# Fitting an antibody to a DUF1292 protein, side chain by side chain

Near the end of an acidic helix in our target, a DUF1292 domain-containing protein, sits an aspartate that both chains of the starting antibody Fv reach. Two antibody arginines pair with its charge, and several other side chains close in around it.

Target sequence: MSVSIKEAAMRRDEEGSYVGKTVFELEGHKAGYEINFFSKKGKDWDYSLSFADEPGSEELFLELDARLEEDDELFDLLLDAALDAEQA

Starting antibody: VH: QVQLVQSGAEVKKPGSSVKVSCKAFGGSISDGPVSWVRQAPGQGLEWMGRIVPILGITNYAQKFQGRVTLIADKSTNTAYMELSSLRSEDTAVYYCAGRSYRHGGRALDIWGQGTMVTVSS VL: DIQMTQSPSSLSASVGDRVTITCRASQGIDLQLAWYQQKPEKAPKSLIYAADDLESGVPSRFSGSGSGTDFTLTISSLQPEDFATYYCQQVYNNLYTFGGGTKVEIK

This is the structural model for those sequences.
Amino acid sequence: MSVSIKEAAMRRDEEGSYVGKTVFELEGHKAGYEINFFSKKGKDWDYSLSFADEPGSEELFLELDARLEEDDELFDLLLDAALDAEQA
Amino acid sequence: QVQLVQSGAEVKKPGSSVKVSCKAFGGSISDGPVSWVRQAPGQGLEWMGRIVPILGITNYAQKFQGRVTLIADKSTNTAYMELSSLRSEDTAVYYCAGRSYRHGGRALDIWGQGTMVTVSS
Amino acid sequence: DIQMTQSPSSLSASVGDRVTITCRASQGIDLQLAWYQQKPEKAPKSLIYAADDLESGVPSRFSGSGSGTDFTLTISSLQPEDFATYYCQQVYNNLYTFGGGTKVEIK
């Protein structure tokens, strides 16, 4: 499955925690997605998934959300894009 | 799984430039950042910079800013490091290195074999 | 750039010894530290990422600890194949920095 990264960002908040996002598209999905990342120390990561702009298929959204829990390669690709985008 | 194979040793004169290649096998050069690290004889490791092909960005260590250029070529699956205005202290082994995906872990766990660049008159 | 101070620069030890190598960052880097082993004429090998997570295939006698500014690599019982130079590296920001290295020698 091909992934296209449209935007990525990472910053540190007032407490030094990581707050980031990756905006992406998937082959076979009409809607774009945004995944938001949070970590206190950059080791354990929480995320949330949303549509980037217009809502798409709720069924495909739920399948993607479930996939992110199990597919470390996809999750890491999206997380690494955000981390790599961080400005010094 | 992914292997990085570098171009061969080079002997260069001061003031010239060198371009070292790093070809990926078993994966795409565009799947993650490529770092370049050098090591002068008997010395420690020195990180020079990285290129992030998927984002189209580069980051250079301050010491090398203005002299180093990093390139990634998806069509040939090859990354390049060009170092200009060479001096004798640039004599070193130059490595390319990448990382596998590990939940935000950022260690360089994939290394090329190294390229010796000798700068002498 | 973040400075990484590694100590000692060299040490001598016997097989079976417990070896401890330290690394100090010039600012807090959370857990964003890697450890590498390098043998002569070879590329470095990644041992530990995220301060304390062992790379696949690395023997359990290797361990890492620390957070913030002070980090430690420990070899619980030194083996003949462990005589090498060890480097720490901060990966806290996208301008990575290596420590100066620690050469572990026989005797």

All structures and changes in binding here come from prediction, not measurement. Antibody residues are marked HC (heavy chain) or LC (light chain), and unmarked residues belong to the target. Numbering is sequential along each chain. Each design builds on the current lead, initially the starting antibody.

## 1. HC I54->E and L55->I

Can CDR-H2 take a charge and a differently branched neighbor? HC I54 rests against I5, and HC L55 against D84 and A85.

The design ranks far worse and yields no reliable bound structure. Glutamate may be a poor partner for the nonpolar I5, but the two mutations cannot be judged separately.

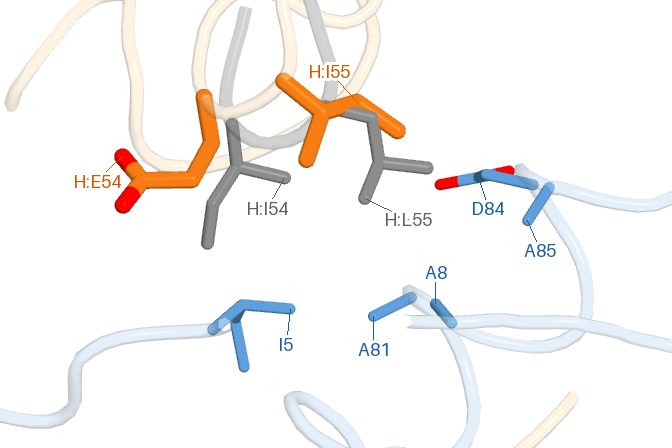
HC I54->E and L55->I overlaid on the earlier pose near I5, D84 and A85, with old side chains gray, new ones orange and target residues blue. Throughout, dashed lines are the polar contacts of just the one model drawn; the text counts only contacts that most of the models share.

## 2. HC I57->N and Y101->H

How much do glancing contacts matter? HC I57 in CDR-H2 only grazes D84, as HC Y101 in CDR-H3 does D76.

The predicted effect is strongly negative, and the antibody's placement becomes uncertain. Such faint original contacts do not explain the drop.

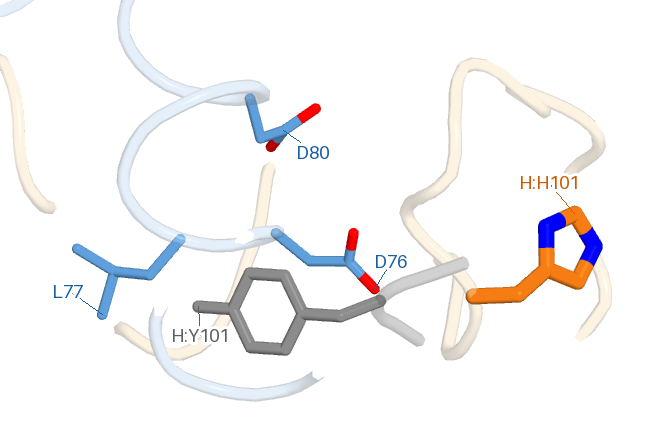
HC Y101->H with target D76, L77 and D80.

## 3. LC N94->D

Can an acid stand in for an amide in CDR-L3? LC N94 lies against D84 and hydrogen-bonds to the backbone of L83, D84 and E86.

This design ranks worse. The aspartate instead contacts Q87 and A88, bonding to the A88 backbone, while HC R106 gains a salt bridge to E86. Asparagine can donate hydrogen bonds to the carbonyls exposed at a helix end and aspartate cannot, which probably explains the loss.

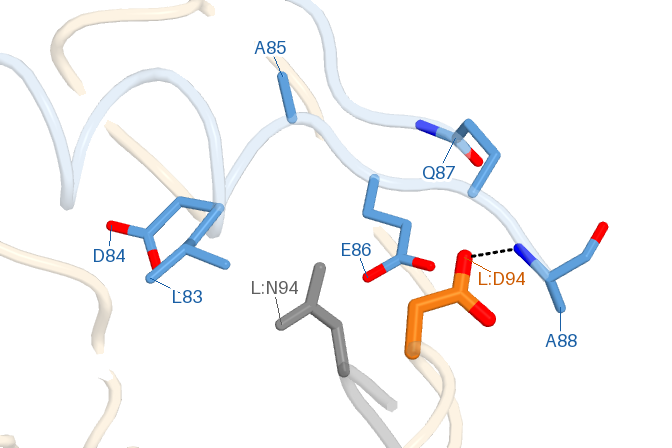
LC N94->D beside target residues L83 through A88.

## 4. HC V52->W and LC L95->E

What happens with more bulk in CDR-H2 and an acid in CDR-L3? HC V52 sits against D84, while LC L95 just brushes A88.

The pair comes out far behind in the prediction, without a dependable model of the complex. Tryptophan may crowd the helix, or the acidic surface may repel glutamate.

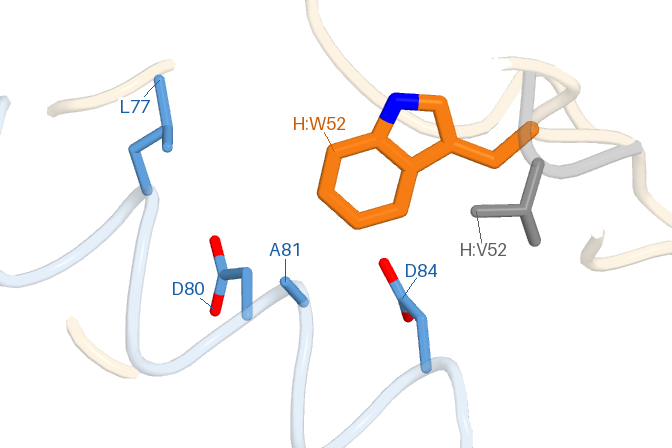
HC V52->W overlaid on the earlier pose, with target L77, D80, A81 and D84.

## 5. LC L31->A

What does trimming a CDR-L1 leucine do? LC L31 leans on K43.

The mutation is predicted to be neutral, and the current lead stays. Alanine makes no lasting target contact, and the salt bridge from LC D30 to R12 also disappears. Both contacts seem dispensable in this setting.

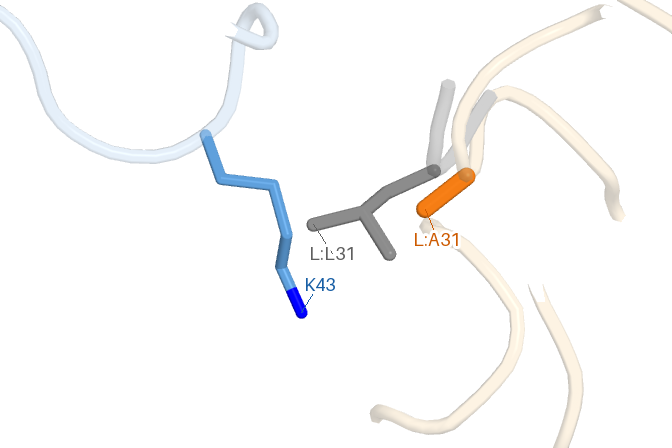
LC L31->A next to target K43.

## 6. HC Y101->E and LC D30->Y

What if one loop trades a ring for an acid while another does the reverse? HC Y101 skims D76, and LC D30 forms a salt bridge with R12.

Together they are predicted to be highly deleterious, and no trustworthy pose emerges. Design 5 lost the same bridge at no clear cost, so likelier causes are tyrosine's bulk or a glutamate placed near D76.

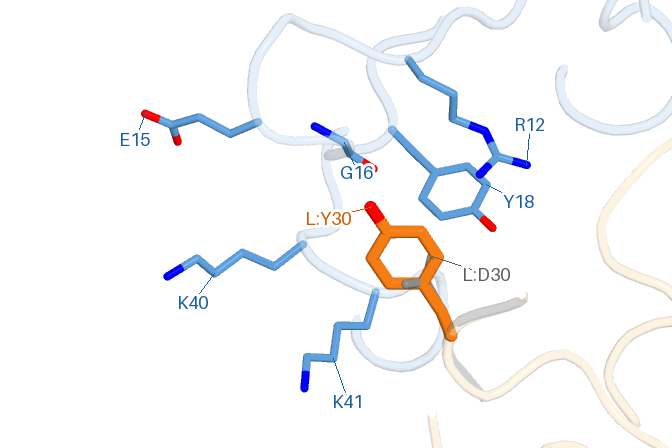
LC D30->Y overlaid on the earlier pose, near target R12, Y18 and K41.

## 7. LC L31->N and D52->N

Will two amides suit the target's K43? LC L31 lies against this lysine, and LC D52 in CDR-L2 pairs with its charge.

The predicted effect is negative. LC N31 only grazes K41 and K43, LC N52 hydrogen-bonds to K43, and HC R102 loses its backbone bond to D76. Since removing the leucine was tolerated earlier, the lost charge is a plausible cause, though it is not tested alone.

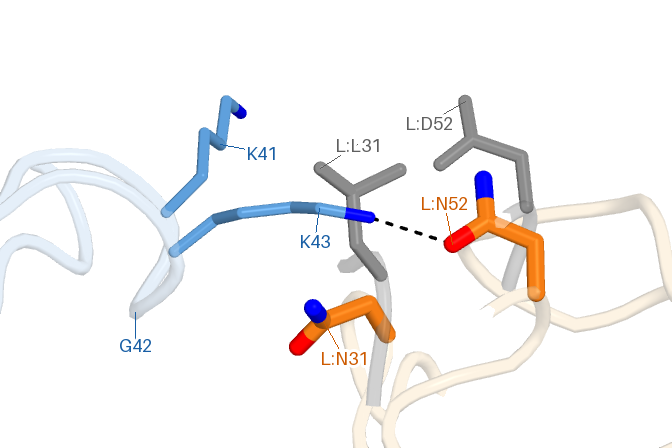
LC L31->N and D52->N with target K41, G42 and K43.

## 8. LC Y92->L

Does CDR-L3 need its tyrosine here? LC Y92 rests on R12 and hydrogen-bonds to it through both side chain and backbone.

The swap is predicted to be tolerated, ranking about level, and is not kept. Leucine makes only faint contact with R12 and Y18, and some contacts with D76 and D84 go too. New ones, HC R106 with E86 and LC N93 with A88, may compensate.

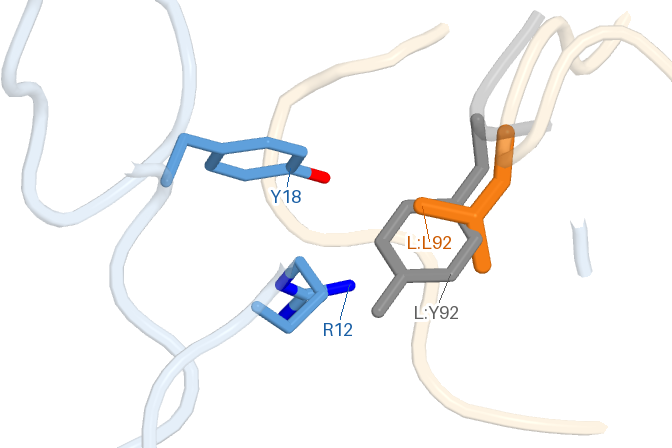
LC Y92->L beside target R12 and Y18.

## 9. LC Q32->E

What does adding charge without changing shape do in CDR-L1? LC Q32 hydrogen-bonds to the backbone of G42.

The design ranks better and becomes the current lead. LC E32 forms a salt bridge with R12 and a hydrogen bond with Y18, partners that probably suit a carboxylate better than an amide. Elsewhere, HC R106 pairs with E86 and the LC A50 backbone bonds to K43, although HC R50 loses its salt bridge to D84.

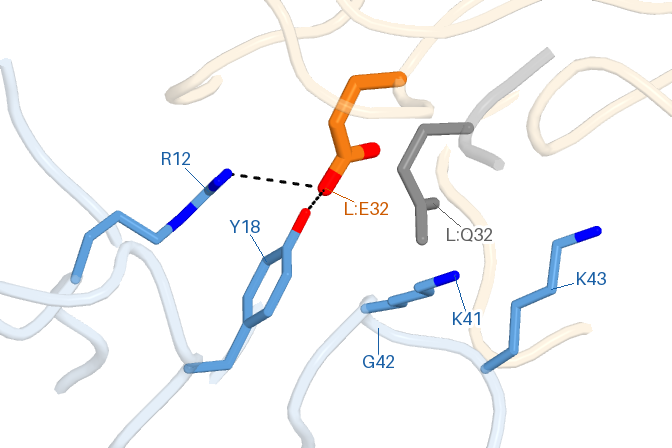
LC Q32->E among target R12, Y18, G42 and K43.

## 10. HC I57->F and R106->L

Would a more hydrophobic surface suit the helix end? HC I57 brushes D84 and A85. HC R106 in CDR-H3 sits near the like charge of R12, but pairs with E86, lies against L83 and bonds to the L83 backbone.

This combination is predicted to be severely damaging. HC F57 reaches A85 and Q87, while HC L106 hardly meets L83 and D84. Losing arginine's polar contacts may outweigh any relief from repulsion, though phenylalanine could share the blame.

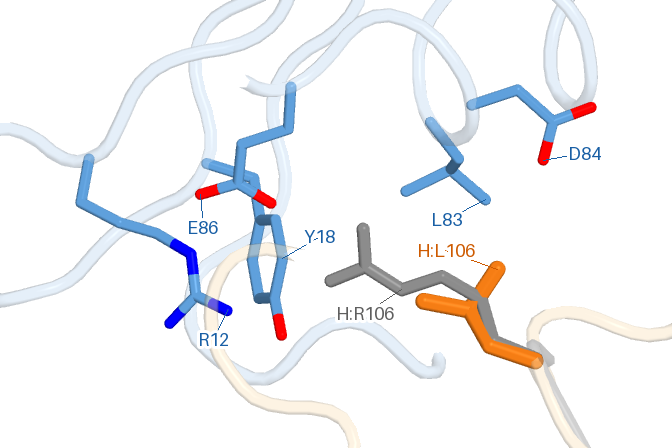
HC R106->L with target R12, L83, D84 and E86.

## 11. HC L55->F and Y101->T

What if CDR-H2 gains a ring and CDR-H3 gives one up? HC L55 contacts D84 and A85, while HC Y101 skims D76, L77 and D80.

The pair comes out ahead in the prediction, and both mutations join the current lead. HC F55 spreads across I5, E7, A8, A81 and A85, whereas HC T101 has no stable contact. HC R102 now meets L77, the HC G104 backbone bonds to D80, and LC D30 bonds to Y18. The ring plausibly covers a largely nonpolar patch between strand and helix, but threonine may also help CDR-H3 settle.

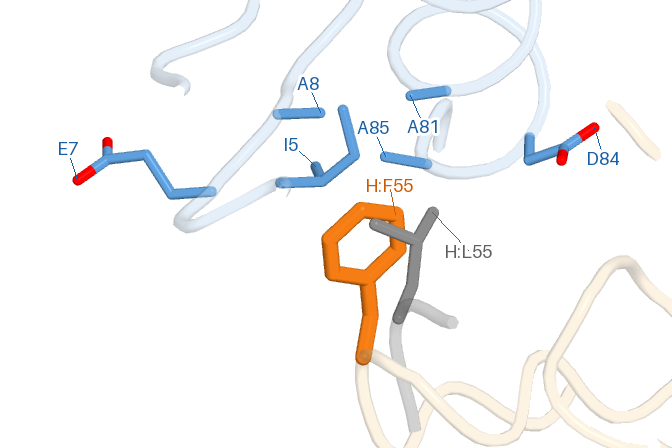
HC L55->F with target I5, E7, A8, A81 and A85.

## 12. LC E32->Q

With the heavy chain changed, how does the original glutamine fare? LC E32 pairs with R12 and both touches and hydrogen-bonds to Y18.

The reversal ranks far worse. Glutamine merely brushes Y18, K41 and G42, and the bonds from LC D30 to Y18, LC A50 to K43 and LC N94 to D84 vanish. The side chains are nearly the same size, which points to charge as the important difference.

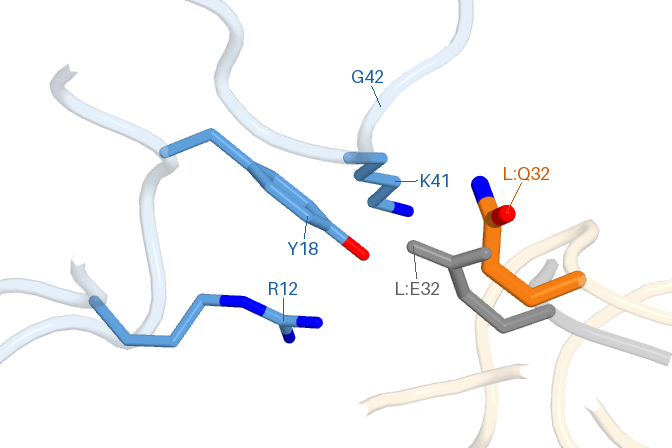
LC E32->Q near target R12, Y18, K41 and G42.

## 13. LC E32->Y

Could an aromatic ring serve at the same position? The glutamate it replaces engages both R12 and the aromatic Y18.

The prediction puts this design far behind. Tyrosine lies against Y18 and G42 and bonds to the G42 backbone, but cannot form a salt bridge with R12. LC D53 also loses its bridge to K43. Packing apparently cannot replace the charge.

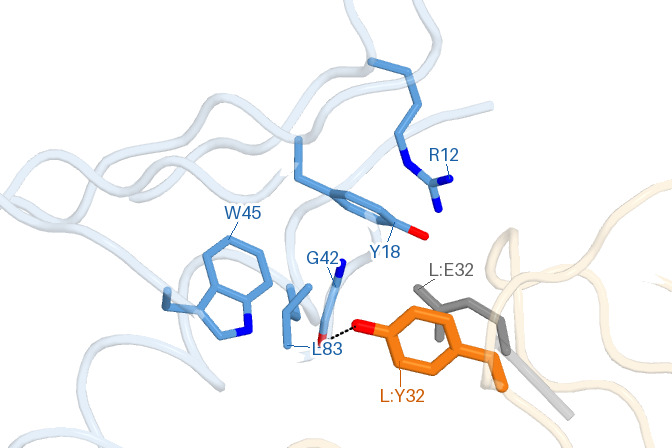
LC E32->Y with target R12, Y18, G42 and W45.

## 14. HC P33->Y

How does a larger residue do in CDR-H1? HC P33 rests against D84.

The mutation is predicted to be deleterious. Tyrosine also rests against D84, so the contacts leave the result unexplained. Proline's rigidity may help shape the loop.

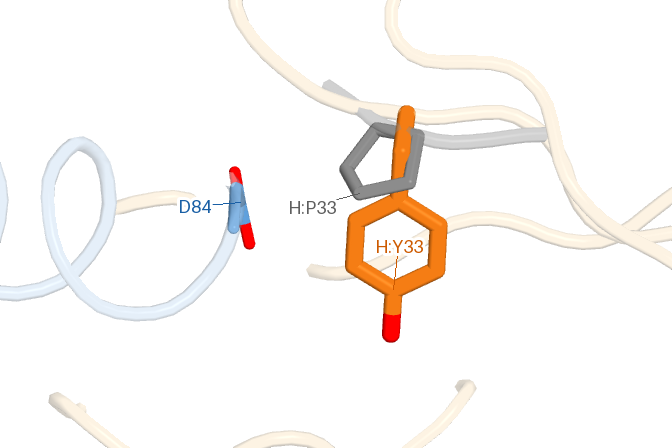
HC P33->Y beside target D84.

## 15. LC E32->V and D53->V

Can valines replace two light-chain acids? LC E32 holds R12 and Y18, and LC D53 in CDR-L2 forms a salt bridge with K43.

The predicted effect is large and negative. LC V32 scarcely reaches Y18, LC V53 has no consistent contact, and LC A50 loses its bond to K43. Removing two charge pairs is the likely cause, although the share due to LC D53->V is unknown.

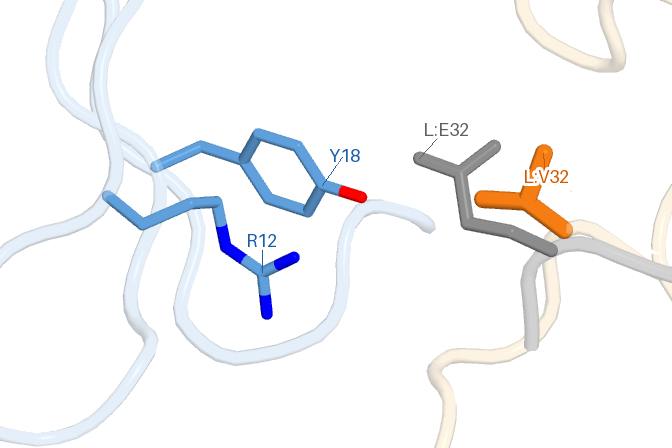
LC E32->V with target R12 and Y18.

## 16. HC H103->R and G105->S

What do an arginine and a serine bring to CDR-H3? HC H103 lightly touches D76 and D80, and HC G105 grazes D80.

The pair is predicted to be beneficial, and both enter the current lead. HC R103 forms salt bridges with D72 and D76, lies against F75 and D76, and bonds to D76 through its backbone. HC S105 still only grazes D80, while HC T101 now meets D76 and L77, and the HC R102 backbone bonds to D80. A long, positive side chain seems well matched to this acidic helix, though serine may contribute by shaping the loop.

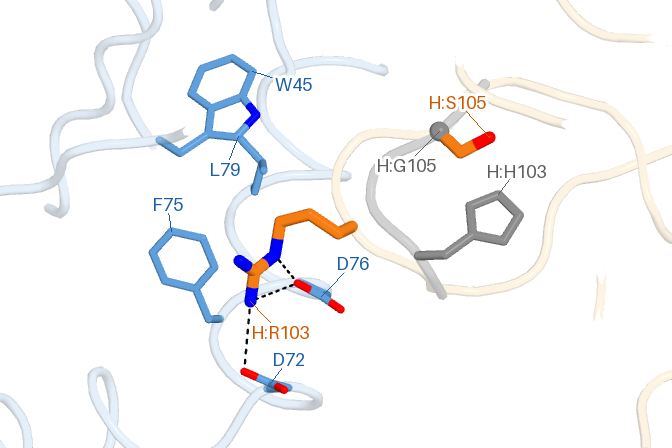
HC H103->R and G105->S with target D72, F75, D76 and L79.

## 17. HC I57->R and G104->L

How do two larger side chains fare along the helix? HC I57 now sits against A85, and the HC G104 backbone hydrogen-bonds to D80.

The design ranks far worse. HC R57 bonds to the A85 backbone and touches Q87, but HC L104 only skims L79 and D80, without the backbone bond. HC I54 loses I5, and HC F55 loses E7 and A85. Leucine may distort a turn that needs glycine, arginine may displace CDR-H2, or both.

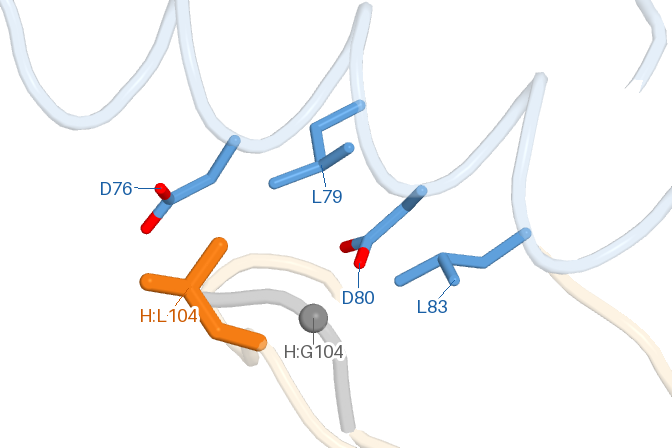
HC G104->L near target D76, L79, D80 and L83.

## What this target wants from a binder

Design 16 is the best overall, carrying LC Q32->E with HC L55->F, Y101->T, H103->R and G105->S. It ranks far better than the starting antibody, and its interface is predicted with confidence.

Final antibody: VH: QVQLVQSGAEVKKPGSSVKVSCKAFGGSISDGPVSWVRQAPGQGLEWMGRIVPIFGITNYAQKFQGRVTLIADKSTNTAYMELSSLRSEDTAVYYCAGRSTRRGSRALDIWGQGTMVTVSS VL: DIQMTQSPSSLSASVGDRVTITCRASQGIDLELAWYQQKPEKAPKSLIYAADDLESGVPSRFSGSGSGTDFTLTISSLQPEDFATYYCQQVYNNLYTFGGGTKVEIK

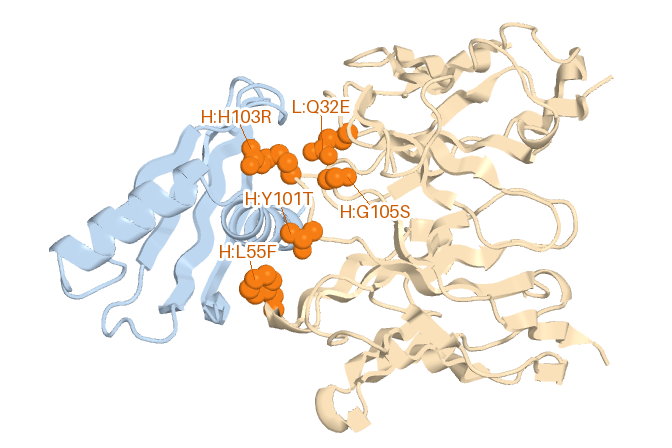
The whole final complex, with the target pale blue, the antibody pale orange and side chains that differ from the start as orange spheres.

The predictions favor positive side chains along the acidic helix: HC R103 facing D72 and D76, HC R99 facing D80 and D84, and HC R106 facing E86 just beyond it. A compact HC G104 brings its backbone to D80, HC P33 rests on D84, and the amide of LC N94 bonds to the helix end.

On the target's basic side, they favor acids. LC E32 against R12 and Y18 has the clearest support, because single mutations isolate it, while LC D52 and LC D53 pair with K43. Between strand and helix, they favor hydrophobic cover from HC I54, HC F55 and HC I57, although these positions change only in paired mutations.

LC L31 and LC Y92 each tolerate a smaller nonpolar residue in the starting antibody. The predictions argue against neutralizing the light-chain acids, putting an acid at LC 94 or putting tyrosine at HC 33. More tentatively, they disfavor removing HC R106, adding acids at HC 54 or HC 101, and adding bulk at HC 52 or HC 104.